Scientist: The target is a polymerase nucleotidyl transferase domain-containing protein from the Microgenomates group, possibly just one domain of it. What is the nanobody's site like?

Colleague: It spans strands, helices and loops, mixing hydrophobic side chains with several acidic ones. The structures are modelled, and every effect on binding is a prediction drawn from them rather than a measurement.

Scientist: The target sequence is: MDKTKIKKNLKIYVDRLKKTVDPEKIILFGSFASNKATKWSDIDILVVSDFKNIPEKKRDYILYDLSSGLIKNNDYQPYAITPEEYSGAKSWTIISEIKKDGVVLYSKN

The starting nanobody is: QLQLVESGGGLVQAGGSMRLSCAASRNIRKDDVGWHRQAPGKQRELVAKIFRLSTYYADSVKGRFTISRDNTKNTVYLQMNSLKVEDTAVYYCAAYTMSGSDSYWGQGTQVTVSS

Predicted complex (target, then binder):
């Protein structure tokens, strides 16, 4: 697994997300955040944004489309969430684990 | 809106195996999905939960039960091995949104383990 190329492509993806959905936070989680990724592992990314003027049912598609040209063996799995949902998430959910163990790729403040 | 339908329950001898299925009416990629059970006179308890590849098991079932997901069928499975009479219960599939603000429940499937 070429970690240098994955990091380069992640940087490009983050820049595209920033320009398109003006996120509050972008957080890597799952196997890549826990250093347990394999050649075939998906890249799990939480994107915290208001998604202004983007209908809820289209948000994940838009985030995925931004990974175009960056996918080799490891596909991108973006997850759209709003700041209200992120801050108000119940303690027993995956969001609680992401807050604890996720790798922050970008935070607006 | 999400509908969950459990199947695969029934009667089985102690020491036997059984697989439960939970079919979802939409993609459940963003949901925590779990199996709960309720024995007569007892409170409903979480048995196993899955989000992506992350899994949790109750201590009473660790090493005997395996939760898994088939992404192509929007289906979550519970493989139950080395069944005990104490595993007798109604098993419910439940899904929770990523933030936990909503939950969805199936109608349940009976599992009866006879000695």

Numbering runs sequentially along each chain, with no antibody scheme. Where do the binding loops sit?

Colleague: In the binder's CDR1, R29 and K30 lie against target Y79. CDR2 places F51 on target F29, Y79 and I94, and R52 beside target D42 and D44. In CDR3, Y96 rests on target W92, while M98 reaches target L46, Y79, I94 and I95.

Scientist: What does Y56->R in the binder's CDR2 do?

Colleague: Predicted binding is about unchanged, so the substitution isn't kept. Y56 has no consistent contact, whereas arginine forms a salt bridge with target E97. Binder K49 also pairs with E97, and binder D32 meets target I94. Exposed charges may gain little by exchanging water for each other.

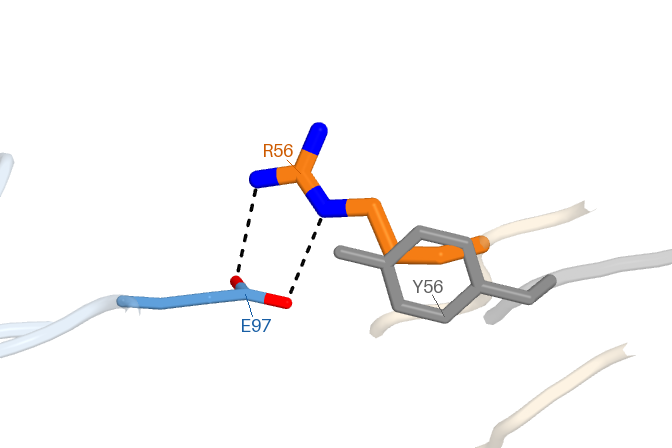
Binder Y56->R near target E97, with the old side chain gray, the new one orange and the target blue. The close-ups each come from a single predicted structure, whose polar contacts are dashed; the description keeps to bonds found in a majority of the models.

Scientist: How about K30->N in CDR1 together with Y96->V in CDR3?

Colleague: That mutant ranks far lower than the start. K30 normally lies on target Y79 and hydrogen-bonds to the backbone of A80, while Y96 covers target W92. Shorter side chains might miss both patches, but the mutant has no reliable placement, and this pair alone can't tell us which substitution matters.

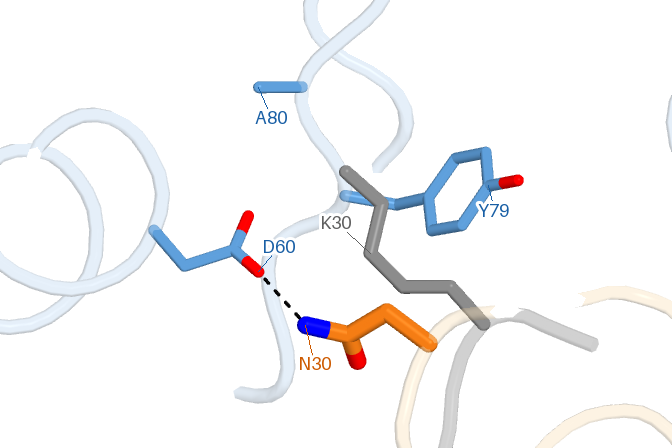
Binder K30->N with target D60, Y79 and A80.

Scientist: And K30->W alone?

Colleague: It is predicted to weaken binding greatly, and the nanobody's position becomes uncertain. Tryptophan could in principle stack on target Y79, but its rigid ring is probably a poor replacement for a flexible chain that also reaches the backbone of target A80.

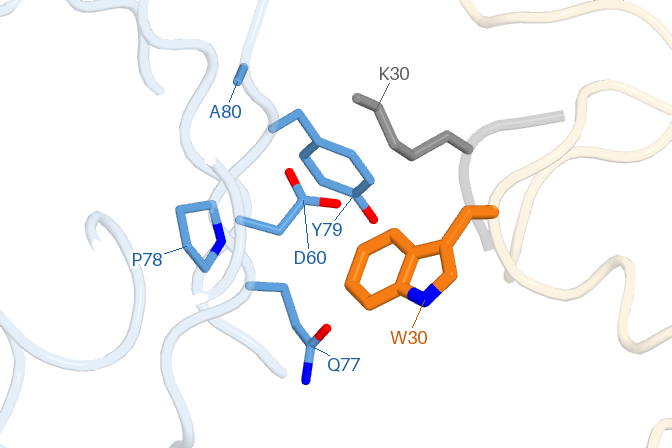
Binder K30->W with target D60, Q77, P78, Y79 and A80.

Scientist: What if the charge is reversed, with K30->D?

Colleague: The modelled interaction gets much weaker, with no trustworthy arrangement to inspect. Aspartate lacks lysine's reach along target Y79, cannot donate a hydrogen bond, and may be repelled by target D60. Length and positive charge both seem useful here.

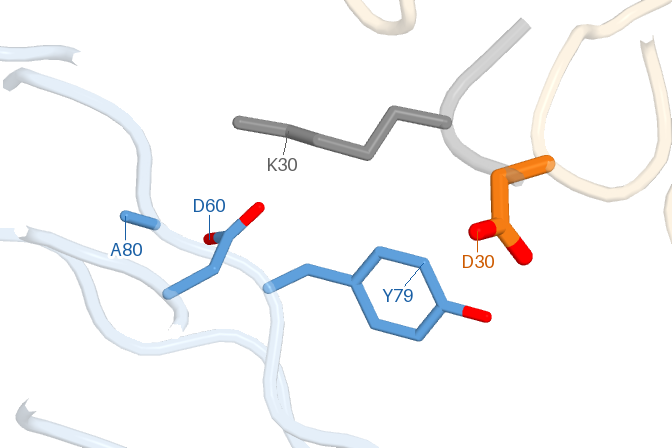
Binder K30->D with target D60, Y79 and A80.

Scientist: What does Y96->V do by itself?

Colleague: It ranks lower than the start. Valine still touches target W92, presumably over less surface than a ring, and binder M98 loses contact with target L46. The drop is smaller than for the double mutant, suggesting that K30->N adds harm of its own.

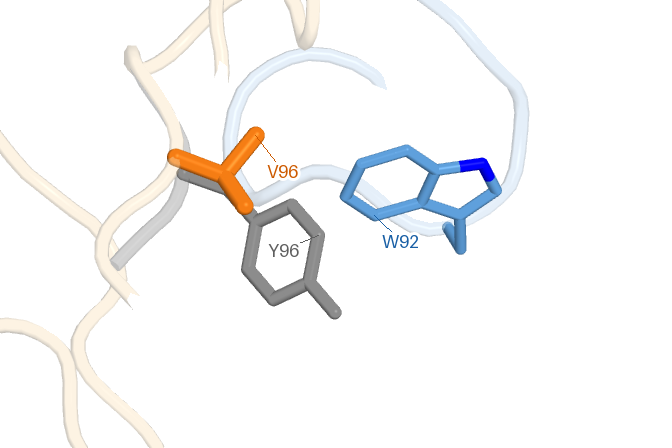
Binder Y96->V beside target W92.

Scientist: Further along CDR3, what about S99->R?

Colleague: That is predicted to impair binding severely. Serine nestles against target E85 and A89, and its backbone hydrogen-bonds to that of target K90. Arginine might look like a partner for E85, but no dependable complex emerges. Perhaps such a close backbone approach leaves too little room.

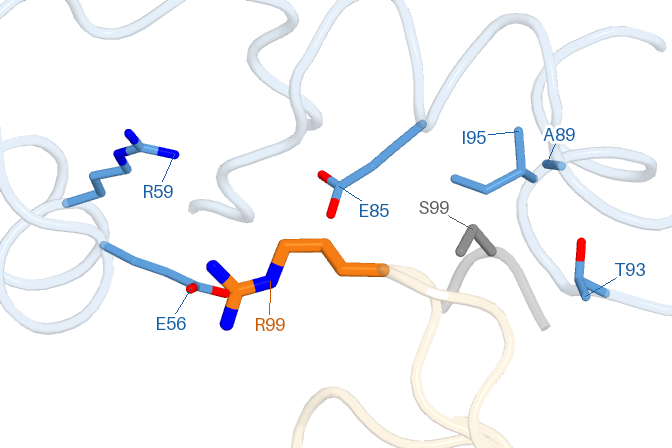
Binder S99->R, laid onto the earlier design's pose, with target E56, R59, E85, A89, T93 and I95.

Scientist: How does R52->I in CDR2 fare?

Colleague: It is predicted to strengthen binding, and this mutant becomes the best design so far. Arginine's salt bridges to target D42 and D44 and its hydrogen bond to Y79 go, leaving isoleucine resting on Y79. Binder K49 loses its bond to the target W92 backbone and binder F51 leaves target F29, but binder L53 now meets F29 and I94. The rearranged hydrophobic packing may outweigh charge pairs that are costly to strip of water.

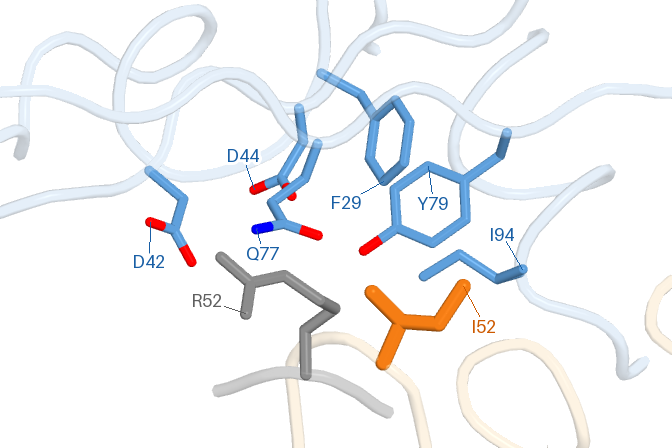
Binder R52->I with target F29, D42, D44, Q77, Y79 and I94.

Scientist: With I52 carried forward, what does M98->L in CDR3 do?

Colleague: The mutant ranks far lower. Methionine threads among target L46, Y79, I94 and I95, whereas the leucine version can't be placed with any certainty. Both residues are hydrophobic, so I suspect shape matters: leucine is shorter and branched.

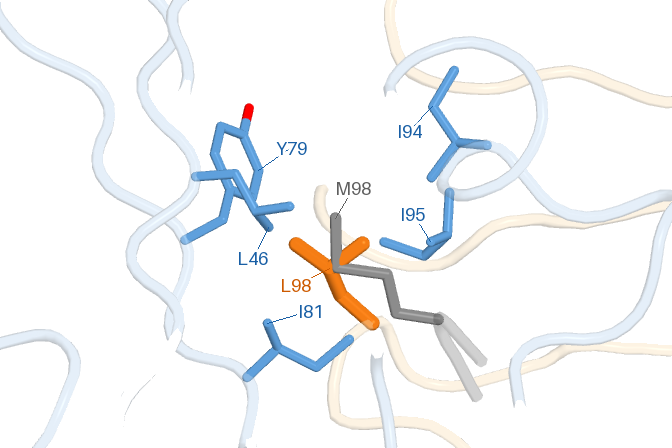
Binder M98->L among target L46, Y79, I81, I94 and I95.

Scientist: And D32->E in CDR1 combined with G100->S in CDR3?

Colleague: Together they are predicted to weaken binding sharply. D32 only grazes target W92, and G100 brushes target K90, W92 and T93. The mutant's contacts are uncertain, and those faint original ones don't explain the loss. Crowding or altered loop shape could come from either substitution.

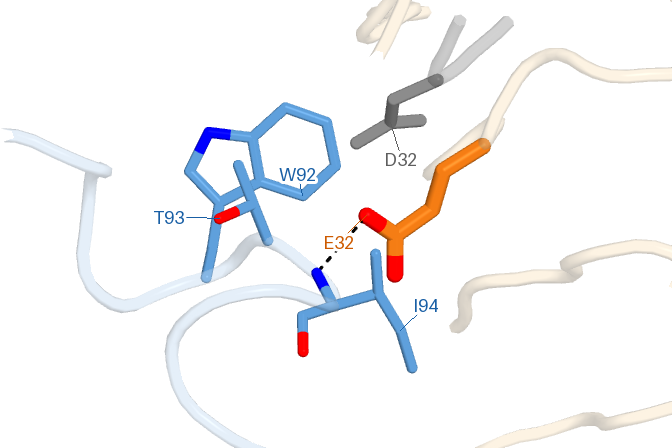
Binder D32->E with target W92, T93 and I94.

Scientist: What about pairing Y96->V with M98->S in CDR3?

Colleague: The modelled interaction becomes far weaker, without a credible binding position. The pair removes the ring on target W92 and swaps the long side chain among target L46, Y79, I94 and I95 for a small polar one. Lost hydrophobic surface is a likely cause, though serine's share isn't isolated.

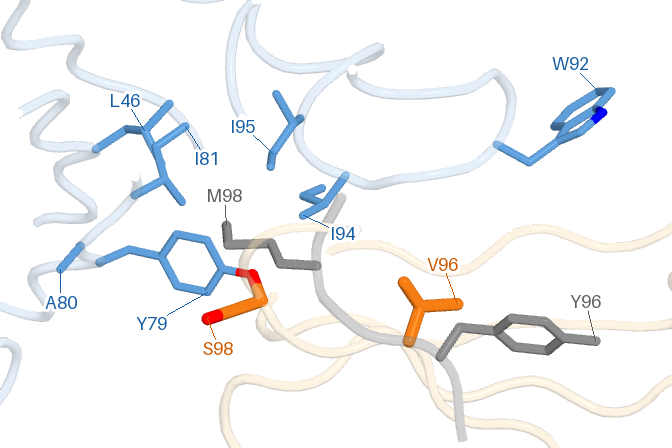
Binder Y96->V and M98->S with target L46, Y79, I81, W92, I94 and I95.

Scientist: In CDR2, what comes of I52->W with L53->V?

Colleague: They are predicted to impair binding greatly. Beforehand, I52 touches target Y79 and L53 covers target F29, G30 and I94; afterwards, the complex is too uncertain to read. Enlarging one neighbor while shortening the other may spoil their joint fit.

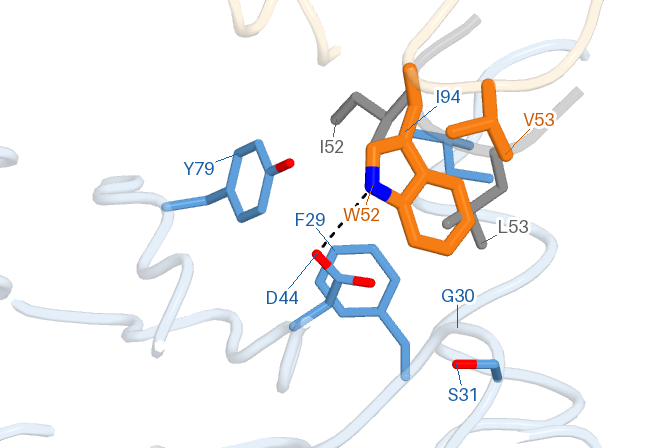
Binder I52->W and L53->V with target F29, G30, S31, D44, Y79 and I94.

Scientist: And F51->N, in the same loop?

Colleague: This mutant ranks higher, so N51 joins I52 in the best design so far. With I52 present, F51 has no lasting contact, whereas asparagine sits against target I94 and hydrogen-bonds to E97. A small amide plausibly suits that boundary between hydrophobic and charged surface.

CDR1 changes partners too. Binder R29 gains salt bridges with target D42 and D44, giving up its packing on Y79 and its bond to the P78 backbone. Binder D32 gains a hydrogen bond to the target I94 backbone, while binder K30 loses its bond to target A80. Some of the benefit may therefore be indirect.

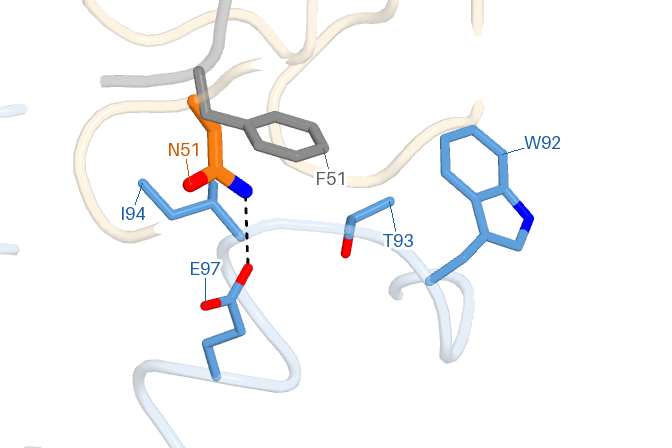
Binder F51->N with target W92, T93, I94 and E97.

Scientist: On that background, what does L53->Y in CDR2 do?

Colleague: It is predicted to weaken binding substantially. Tyrosine keeps leucine's contacts with target F29, I94 and E97 and adds a hydrogen bond to the backbone of target G30. However, binder N51 comes off target I94 and binder I52 off target Y79. The larger ring seems to fit at its neighbors' expense.

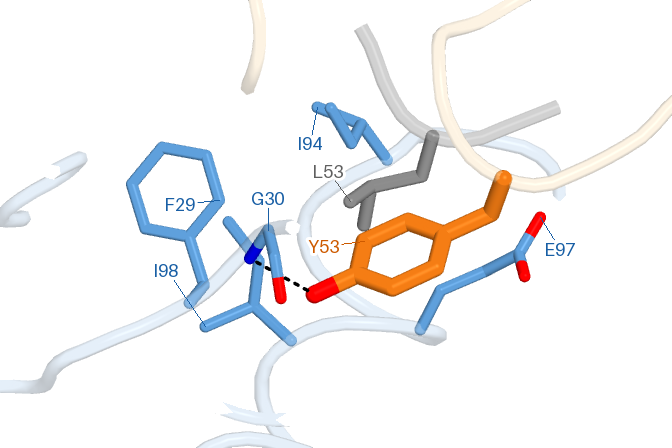
Binder L53->Y with target F29, G30, I94, E97 and I98.

Scientist: How about S54->G in CDR2 plus Y96->W in CDR3?

Colleague: The modelled interaction gets weaker. Glycine loses serine's hydrogen bond to target E97, while tryptophan, like tyrosine, lies on target W92. Binder R29 switches from target D42 and D44 to D60, Q77 and Y79, and binder D32 loses its bond to target I94. The missing polar contacts may matter, but neither substitution can be blamed separately.

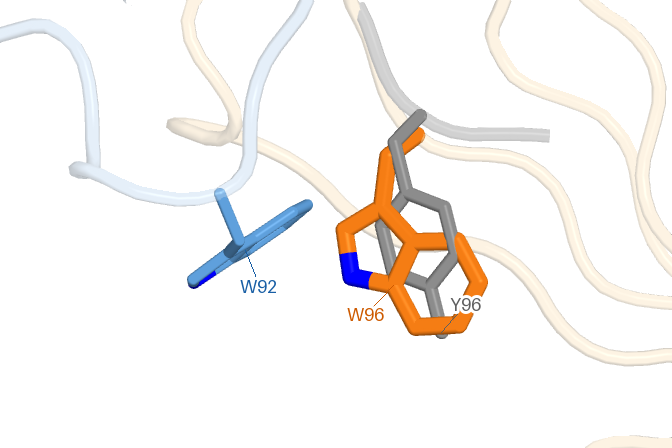
Binder Y96->W beside target W92.

Scientist: What happens with K30->R and D31->Y in CDR1?

Colleague: The pair is predicted to improve binding, and both enter the best design so far. Arginine keeps the salt bridge to target D60 and the packing on Y79 that lysine has at this stage, and restores the hydrogen bond to the target A80 backbone. Its broad charged tip may serve both polar partners at once. Position 31 makes no stable contact either way, but removing an acid near an acidic site could help, so the credit can't be divided.

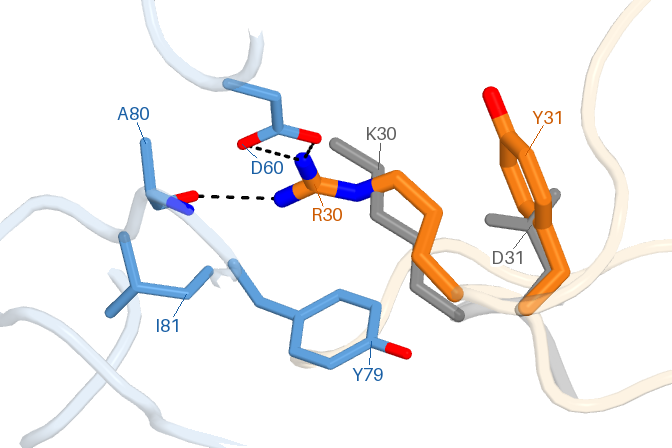
Binder K30->R and D31->Y with target D60, Y79, A80 and I81.

Scientist: From there, what does I52->F in CDR2 do?

Colleague: That mutant ranks lower. Isoleucine by now touches target F29, Y79 and I94, while phenylalanine lies against target D44 instead. Binder K49 gains contact with target W92, but binder M98 loses target L46. The ring apparently fits the hydrophobic patch poorly and ends up beside an acid.

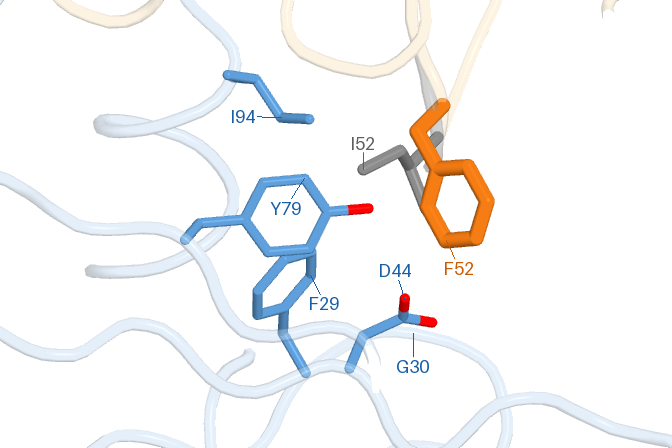
Binder I52->F with target F29, G30, D44, Y79 and I94.

Scientist: And R29->K in CDR1?

Colleague: It ranks about level, so arginine stays. Lysine preserves the salt bridges to target D42 and D44 but drops the hydrogen bond and packing with target Y79. That suggests positive charge is this position's main contribution.

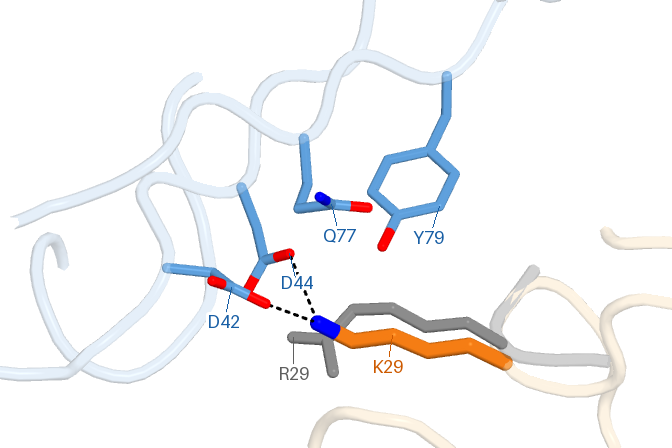
Binder R29->K with target D42, D44, Q77 and Y79.

Scientist: What about G100->D in CDR3?

Colleague: The modelled interaction gets much weaker. Where glycine only skims target K90, W92 and T93, aspartate hydrogen-bonds to W92, and binder S99 gains a bond to target E85. Yet binder R30 and D32 lose their bonds to the backbones of target A80 and I94, although D32 also escapes the like charge of target E97. A side chain here may reshape CDR3 enough to unseat CDR1.

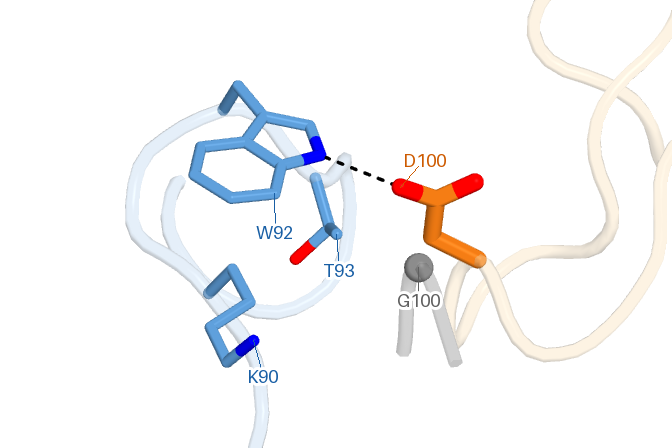
Binder G100->D with target K90, W92 and T93.

Scientist: And D32->E in CDR1 on its own?

Colleague: It is predicted to impair binding. Aspartate hydrogen-bonds to the target I94 backbone despite sitting near the negative charge of E97. Glutamate makes only glancing contact with target W92, T93 and I94. Binder R29 picks up target Q77, but binder K49 loses its bond to target W92 and binder M98 leaves target L46. The extra methylene probably disturbs a close fit.

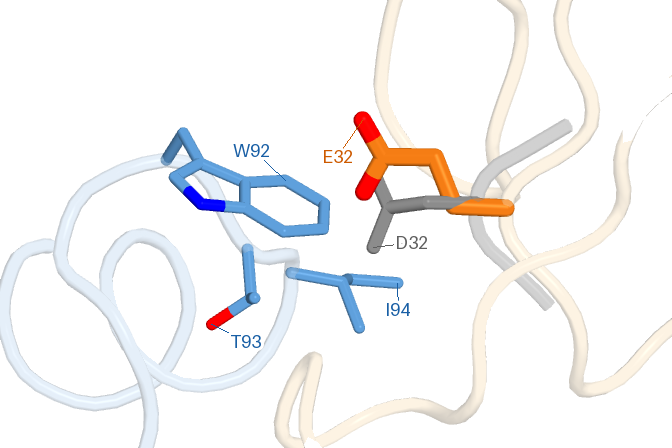
Binder D32->E beside target W92, T93 and I94.

Scientist: Which design is best overall?

Colleague: The one carrying K30->R, D31->Y, F51->N and R52->I. It ranks far higher than the start, and its interface is predicted with confidence.

Its sequence is: QLQLVESGGGLVQAGGSMRLSCAASRNIRRYDVGWHRQAPGKQRELVAKINILSTYYADSVKGRFTISRDNTKNTVYLQMNSLKVEDTAVYYCAAYTMSGSDSYWGQGTQVTVSS

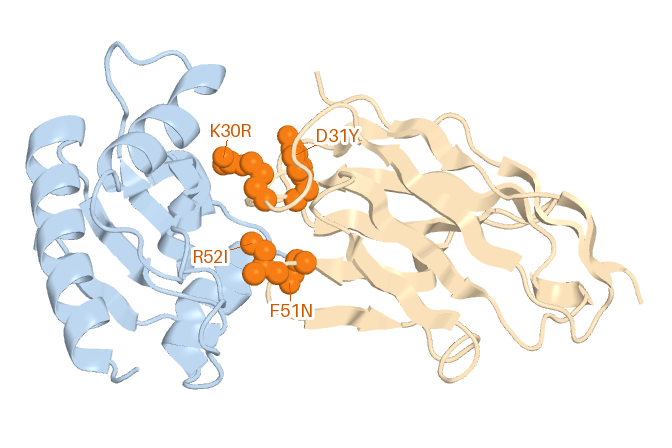
The final complex, with the target pale blue, the binder pale orange and the side chains that differ from the start as orange spheres.

Scientist: So what does this target want from a binder?

Colleague: The predictions favor a closely fitted hydrophobic center. Binder M98 supplies a flexible chain among target L46, Y79, I81, I94 and I95. Binder I52 and L53 put medium-sized aliphatic groups on target F29 and I94, and binder Y96 lays a ring on target W92.

Around that center, they favor long, positive side chains: arginine or lysine at binder position 29 for target D42 and D44, and arginine at 30, alongside Y31, for target D60 and the A80 backbone. Small polar groups suit the rest, with binder N51 and S54 bonding to target E97 and binder D32 to the target I94 backbone.

They disfavor rings at binder positions 52 and 53, shorter side chains at 96 and 98, an acid or bulky ring at 30, and lengthening D32, S99 or G100. An added hydrogen bond or salt bridge is no guarantee of stronger predicted binding, especially when neighboring contacts are lost along the way.